# Designing a minibinder against a mycobacterial integrase-like domain

The target is an N-terminal phage integrase SAM-like domain-containing protein from Mycobacterium, possibly just one domain of it.

Target sequence: MAATIRKRTTGKLDKFGNPVVSYQVRWREPIRDDFGAPTGNFRQTSETFPTERKAKAHLRKVEDQLDSARGVDPSSQKAKANRPLGEYAKQYLESLAGSIDDATITGYEKIYRTHIAPVFGSKPVAAITTADVTSCMRP

The site is mostly helical and runs from Gln77 to Pro139. The 74-residue binder meets it chiefly through helix 3, so residues numbered up to 74 below are the binder's and higher ones the target's.

Starting binder: MSEKEEKEKLFKKFKKLFKKLEKISKKKAKKKGKNYEEIRKEFGKILEKEYNKYGTPEEFAYLFLAFAIAFEML

Co-folded model of the target and the binder:
């Protein structure tokens, strides 16, 4: 789905009598579950910018993300690096089944959903550093 | 090495790492006046060493999860 930009009048005038305008960027983003993993569904999203330059910069960022996902071999290291942490968290917790009791796994899952997913769950793994973990989790 | 064997070896490695981190967490929980900064630095060194050693996204994700969950158990 392509991202678009639209110039909008705000209904206000500047000090010279010219219309004050804003620039709306519209795109689709994936709907994510409590782990931060994509559900397969999308929602229409928009953000408004005061200048065309800022809107165009955001448009390029969104288009680069869409192009990066298109045609990428899902088994490649690039694709794996761009996967959100939440997808890996599901795989990790599933891998523990049969190795430890279910109550323990449920406890780990609750810790992840409550304390880790809100900060990191939707981030590509490549964007997360070890310093982020130690500095951001708890005092 | 087959994909299945690589995945199994990966999970065995991170189960072992998680057990090590859990042991450290339990040890510190028994002491008066927990030292979160010392534990956080120790965990960070372990994660950075293992990540830099292998460098794959899957390895880092699982290493990060093991560390983050173990730290939250403190």
């Amino acid at each position: 789905m392509a991202a678009t930009i639209r110039k909008r009048t705000t209904g206000k005038l500047d000090k010279f009598g010219n219309p004050v305008v804003s620039y709306q960027v519209r795109w689709r983003e994936p709907i994510r579950d409590d782990f931060g993993a994509p559900t397969g569904n999308f929602r229409q999203t928009s953000e408004t910018f005061p200048t065309e330059r800022k809107a165009k910069a955001h448009l390029r960022k969104v288009e680069d993300q869409l192009d990066s996902a298109r045609g990428v071999d899902p088994s490649s290291q690039k694709a794996k690096a761009n996967r959100p942490l939440g997808e890996y968290a599901k795989q990790y917790l599933e891998s523990l089944a049969g190795s430890i009791d279910d109550a323990t796994i449920t406890g780990y899952e609750k810790i992840y959903r409550t304390h880790i997913a809100p900060v990191f769950g939707s981030k590509p793994v490549a964007a997360i550093t070890t310093a982020d973990v130690t500095s951001c989790m708890r005092p | 090495m087959s994909e299945k064997e690589e995945k199994e070896k990966l999970f065995k490695k991170f189960k072992k790492l998680f057990k090590k981190l859990e042991k450290i967490s339990k040890k510190k929980a028994k002491k008066k006046g927990k030292n979160y900064e010392e534990i956080r630095k120790e965990f960070g060194k372990i994660l950075e060493k293992e990540y830099n050693k292998y460098g794959t996204p899957e390895e880092f994700a699982y290493l990060f999860l093991a560390f983050a969950i173990a730290f939250e158990m403190l």

All structures and binding effects here are computed predictions, not experimental findings. Each round alters the template, meaning the best design so far.

## Round 1

Q: Is E58P + E72D predicted to help or harm the complex?

A: To harm it greatly, leaving no reliable pose. In helix 3, Glu58 forms a salt bridge with target Lys80, and Glu72 rests against Ile111 and His115. Proline removes the bridging charge and aspartate has less reach; either could matter.

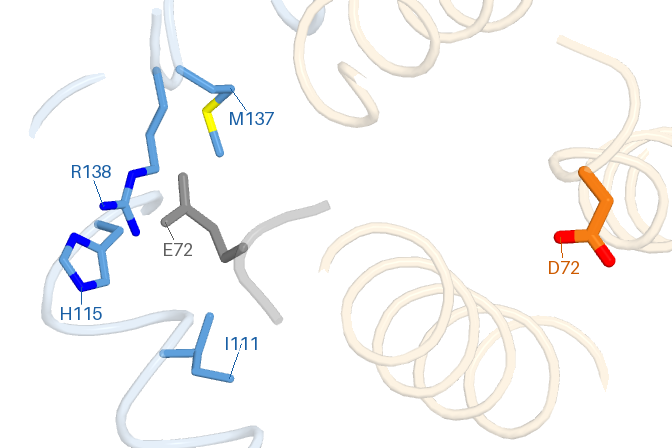
E72D, overlaid on the template's pose near Ile111 and His115, with the old side chain gray, the new one orange and target residues blue. These views use one predicted model apiece and draw its polar contacts as dashes; the text goes by what most predictions agree on, which may be fewer bonds.

## Round 2

Q: Is F43Y + F64I predicted to enhance affinity, reduce it or leave it alone?

A: To enhance it, and this becomes the template. Ile64 keeps phenylalanine's contacts with target Leu85, Ile128 and Val133 but gives up Phe120, suggesting this greasy patch needs no ring. Position 43, in helix 2, stays out of steady contact, while Glu48 gains a hydrogen bond to Thr130.

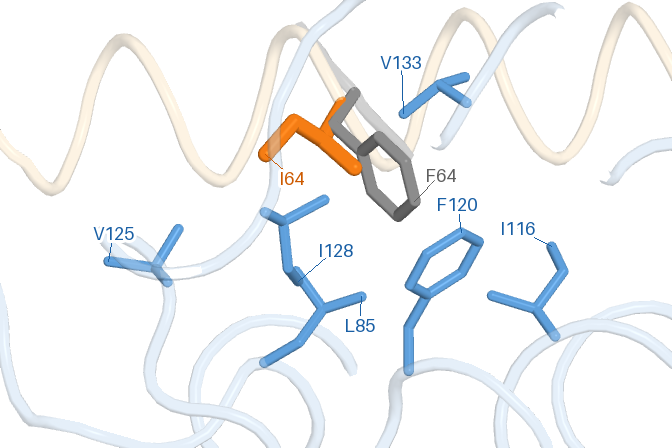
F64I beside target Leu85, Phe120, Ile128 and Val133.

## Round 3

Q: Is I64R + L74Y expected to bind at least as well as the template?

A: No, it falls far short, with no dependable pose. Arginine would bring a charge among target Leu85, Ile128 and Val133. That seems the likelier cause, since the terminal Leu74 has no steady contact to lose.

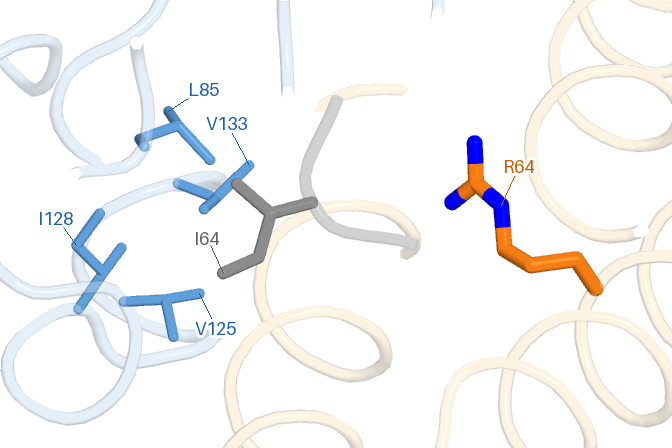
I64R, overlaid on the template's pose near target Leu85, Ile128 and Val133.

## Round 4

Q: Would F11L + Y36K + L65I lose grip on the target?

A: No, its predicted grip tightens, and it becomes the template. In helix 1, Leu11 keeps target Ser95 and adds Tyr92. Ile65 retains Leu85, Tyr88, Ala89 and Tyr92 but drops Tyr112, while position 36 remains uninvolved. The two aliphatic residues may fit better around Tyr92, though neither is tested alone.

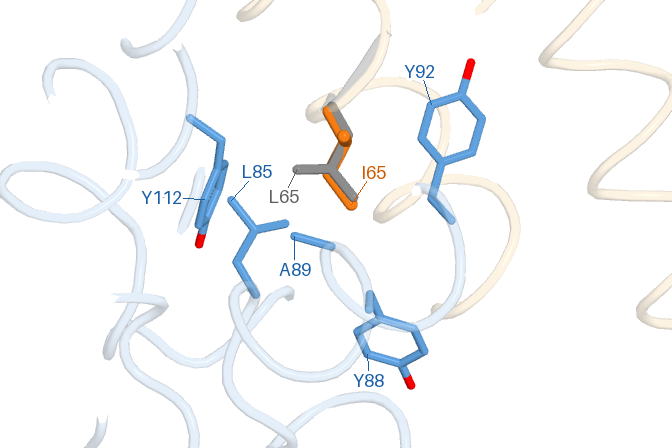
L65I beside target Leu85, Tyr88, Ala89, Tyr92 and Tyr112.

## Round 5

Q: Would F18L + A61V strengthen the binder's hold?

A: No, the modelled hold weakens sharply and the pose becomes uncertain. Phe18, in helix 1, lies against target Tyr108, and Ala61 against Tyr88 and Val125. Leucine sacrifices a ring, while valine may crowd a space suited to a methyl group.

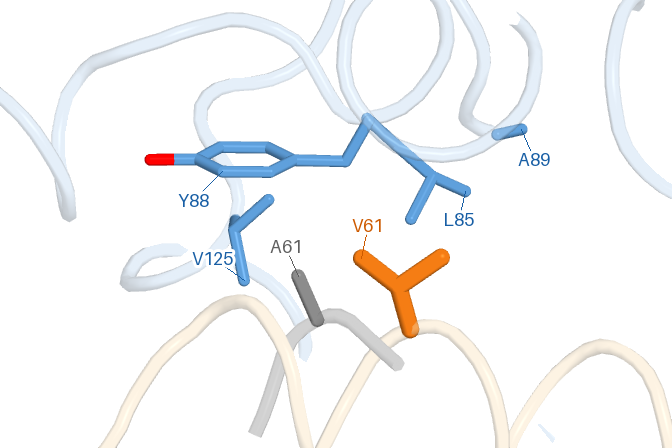
A61V beside target Tyr88 and Val125.

## Round 6

Q: Is L47T + I69V likely to strengthen binding?

A: No, binding is predicted to be much weaker, without a trustworthy pose. Leu47, in helix 2, covers target Thr130 and Val133; Ile69 covers Tyr108 and Ile116. Both replacements are smaller and probably bury less nonpolar surface.

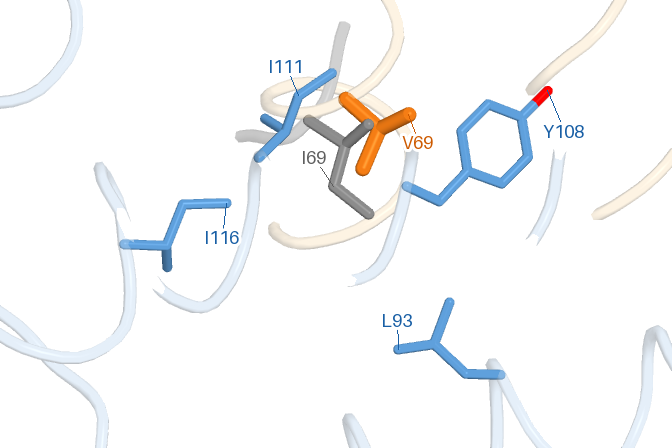
I69V beside target Tyr108 and Ile116.

## Round 7

Q: Is A61L + E72N predicted to be helpful or harmful?

A: Very harmful; no convincing pose emerges. Leucine adds bulk where Ala61 meets target Tyr88 and Val125. Asparagine may be too short to replace Glu72 along Ile111, His115, Ile116 and Met137.

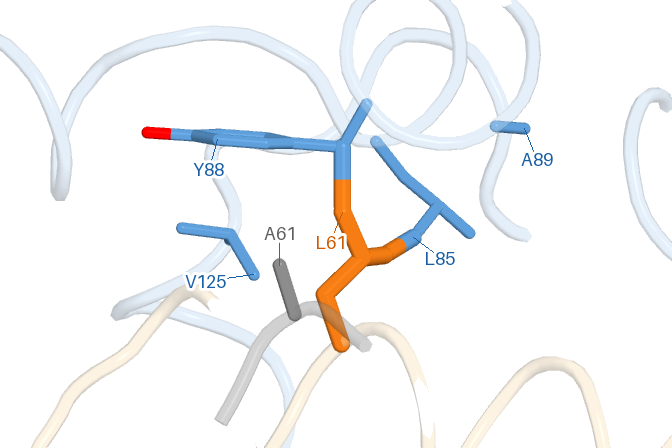
A61L beside target Tyr88 and Val125.

## Round 8

Q: How should L47H + E58Y be categorised for predicted affinity?

A: As strongly affinity-reducing, with the pose unresolved. Histidine puts a polar ring where Leu47 meets target Thr130 and Val133, and tyrosine cannot reproduce the Glu58 salt bridge to Lys80. Either could be responsible.

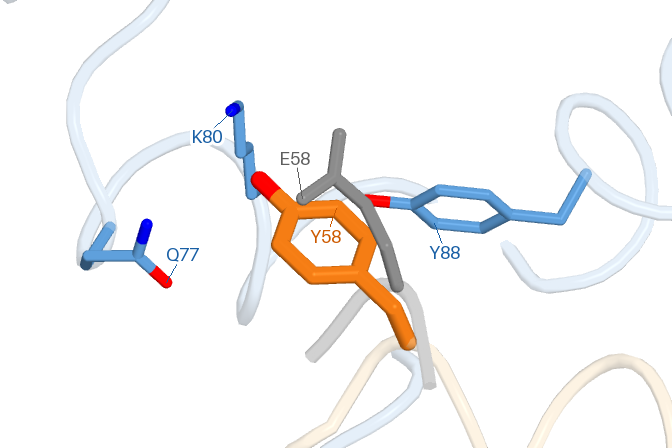
E58Y, overlaid on the template's pose near target Lys80 and Tyr88.

## Round 9

Q: Does F14L + A68L at least match the template's predicted binding?

A: Yes, it surpasses the template and replaces it. Ala68 touches only target Ile116, whereas Leu68 also reaches Phe120 and Val133, plausibly filling a hydrophobic hollow. Position 14, in helix 1, only grazes Tyr92 with either residue. The gain comes despite Lys7 and Lys15 losing contacts with Gln91 and Ser95.

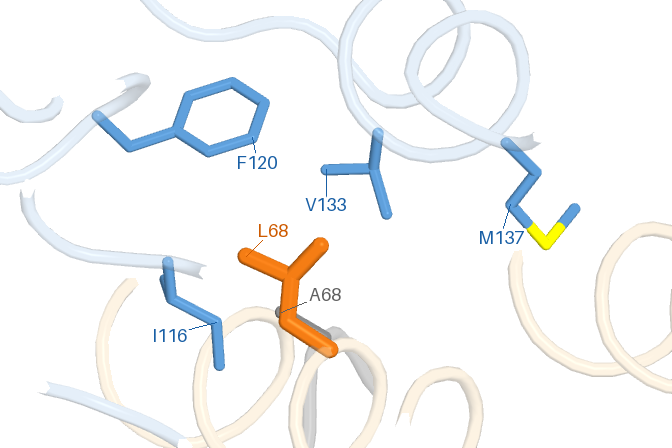
A68L beside target Ile116, Phe120 and Val133.

## Round 10

Q: Would L11Q + K15L + A66Y loosen the grip?

A: Yes, the computed grip loosens. Polar Gln11 abandons leucine's contacts with target Tyr92 and Ser95, and Leu15 loses lysine's faint touch on Ser99. Tyr66, despite its size, only brushes Tyr92, as alanine does. Phe18 also leaves Tyr108, so helix 1 may be less well anchored.

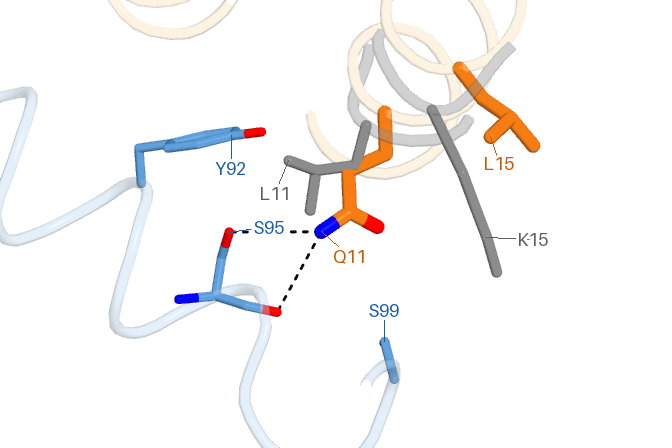
L11Q + K15L beside target Tyr92, Ser95 and Ser99.

## Round 11

Q: Would R40F + T56D strengthen the binder's grip?

A: No, the predicted grip is far weaker. In helix 2, Phe40 keeps arginine's contact with target Met137 and adds Arg138. Loop residue 56 trades a glancing touch on Gln77 for a salt bridge to Lys80. Although Phe71 loses Val133, these mostly added contacts do not explain the drop.

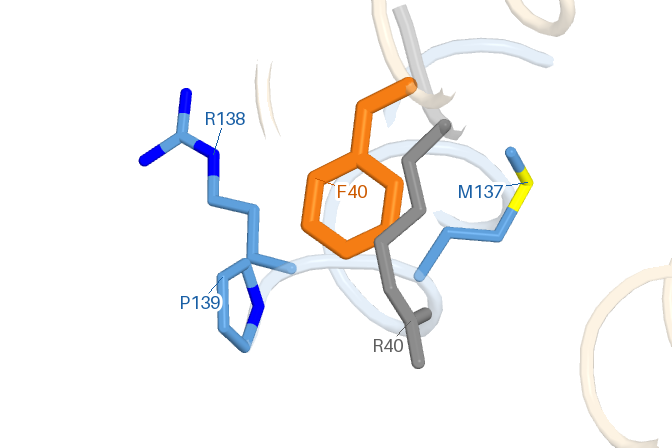
R40F beside target Met137, Arg138 and Pro139.

## Round 12

Q: Is Y62S + A66S + I69P likely to improve binding?

A: No, predicted binding falls steeply and no pose is credible. Ser62 removes the ring lying across target Tyr88, Gln91 and Tyr92, and Ser66 adds polarity near Tyr92. Proline replaces Ile69 against Tyr108 and probably disrupts helix 3.

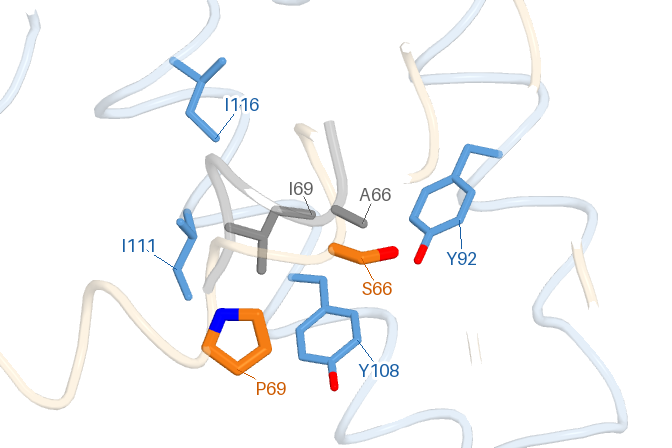
I69P + A66S, overlaid on the template's pose near target Tyr92 and Tyr108.

## Round 13

Q: Does E58D + A61L help or harm the modelled complex?

A: It harms it badly, and the pose is again uncertain. Aspartate keeps the charge but shortens Glu58, which now contacts only target Tyr88. Leu61 appears in a second large loss, adding to the suspicion of crowding against Tyr88 and Val125.

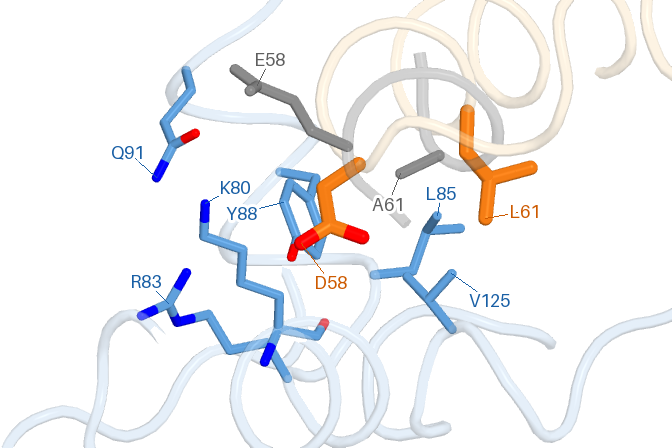
A61L + E58D, overlaid on the template's pose near target Tyr88 and Val125.

## Round 14

Q: Which predicted category fits K34L + A66V + E72R: enhancing, reducing or neutral?

A: Affinity-enhancing, making it the new template. Val66 settles against target Tyr92, which alanine only skims. Arg72 keeps Ile111 and His115 despite the reversed charge, suggesting that length matters more than sign, consistent with the aspartate and asparagine variants. Loop residue 34 has no steady contact either way, and Phe60 gains Thr130.

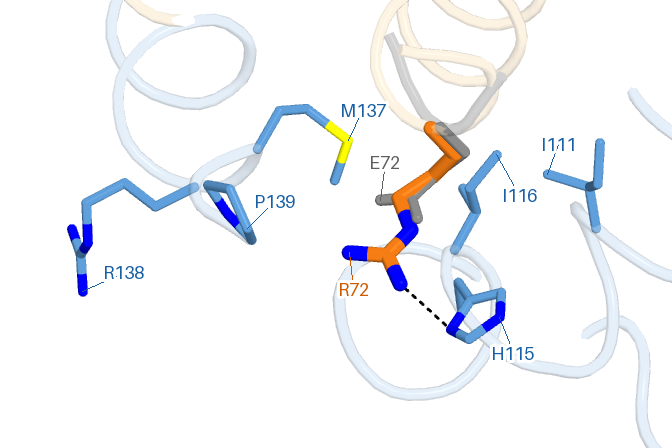
E72R beside target Ile111 and His115.

## Round 15

Q: Is K41V + Y62K + L68G expected to bind as well as the template?

A: No, it falls far below. Lys62 keeps target Tyr92 but loses Tyr88 and Gln91. Gly68 gives up leucine's packing with Ile116, Phe120 and Val133, only grazing Ile116 and Met137, and may destabilise helix 3. Position 41, in helix 2, has no steady contact either way, so the other two changes are likelier causes.

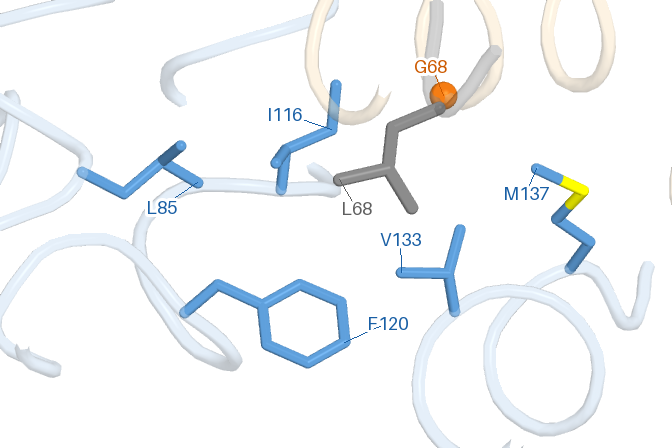
L68G beside target Ile116, Phe120, Val133 and Met137.

## Round 16

Q: Would F18L + A61Y lose grip on the target?

A: Yes, its predicted grip loosens greatly. Leu18 still touches target Tyr108, and Tyr61 adds Ala81 to Tyr88 and Val125. However, Pro57 loses Lys80 and Ala81, and Glu58 loses Tyr88. The large ring may push the start of helix 3 away, outweighing new contacts from helix 1.

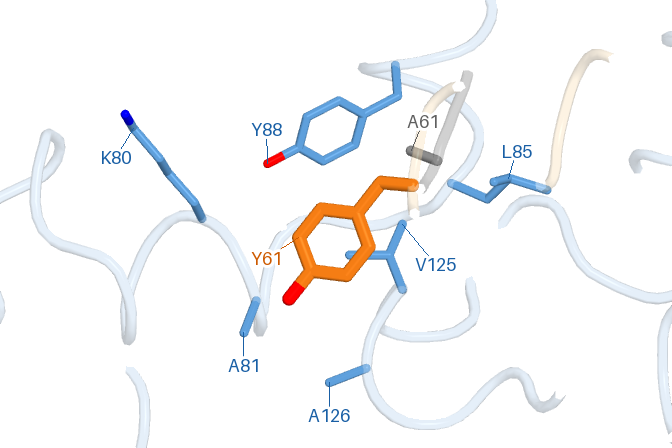
A61Y beside target Ala81, Tyr88 and Val125.

## The resulting design

The best design comes from round 14 and carries the changes of rounds 2, 4, 9 and 14. It is predicted to bind far better than the start, with a confidently modelled interface.

Final binder: MSEKEEKEKLLKKLKKLFKKLEKISKKKAKKKGLNKEEIRKEYGKILEKEYNKYGTPEEFAYLIIVFLIAFRML

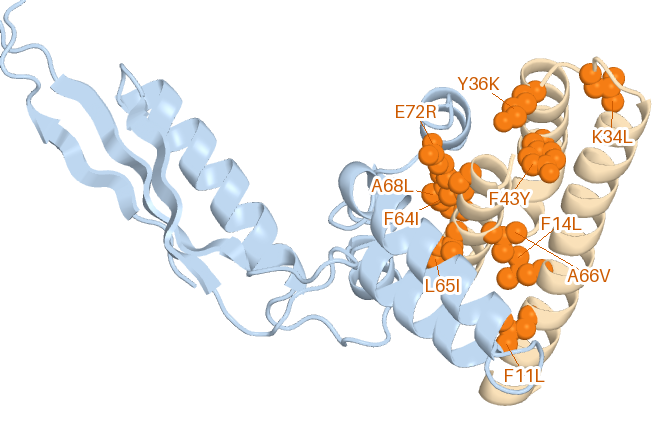
The whole final complex, with the target pale blue, the binder pale orange and side chains that differ from the start as orange spheres.

## What this target wants

No change is tested alone, so these preferences are inferences. The predictions favor an intact helix 3 with aliphatic side chains: Ile64 and Ile65 around target Leu85, Val66 on Tyr92, Leu68 against Ile116, Phe120 and Val133, and Ile69 on Tyr108. They also favor a tiny Ala61, an aromatic Tyr62 across Tyr88 and Tyr92, glutamate at 58, and a long side chain at 72 beside Ile111 and His115.

On the flanks, the favored design places Leu11 on Tyr92, Phe18 on Tyr108 and Leu47 on Thr130 and Val133, while Arg40 and Glu48 hydrogen-bond to the Thr134 backbone and Thr130, respectively.

The predictions argue against bulk at 61, charge at 64, polar residues at 11 or 47, shortening 68, 69 or 72, losing the ring at 62, and proline or glycine at helix 3's contact positions. Extra contacts alone do not ensure better predicted binding.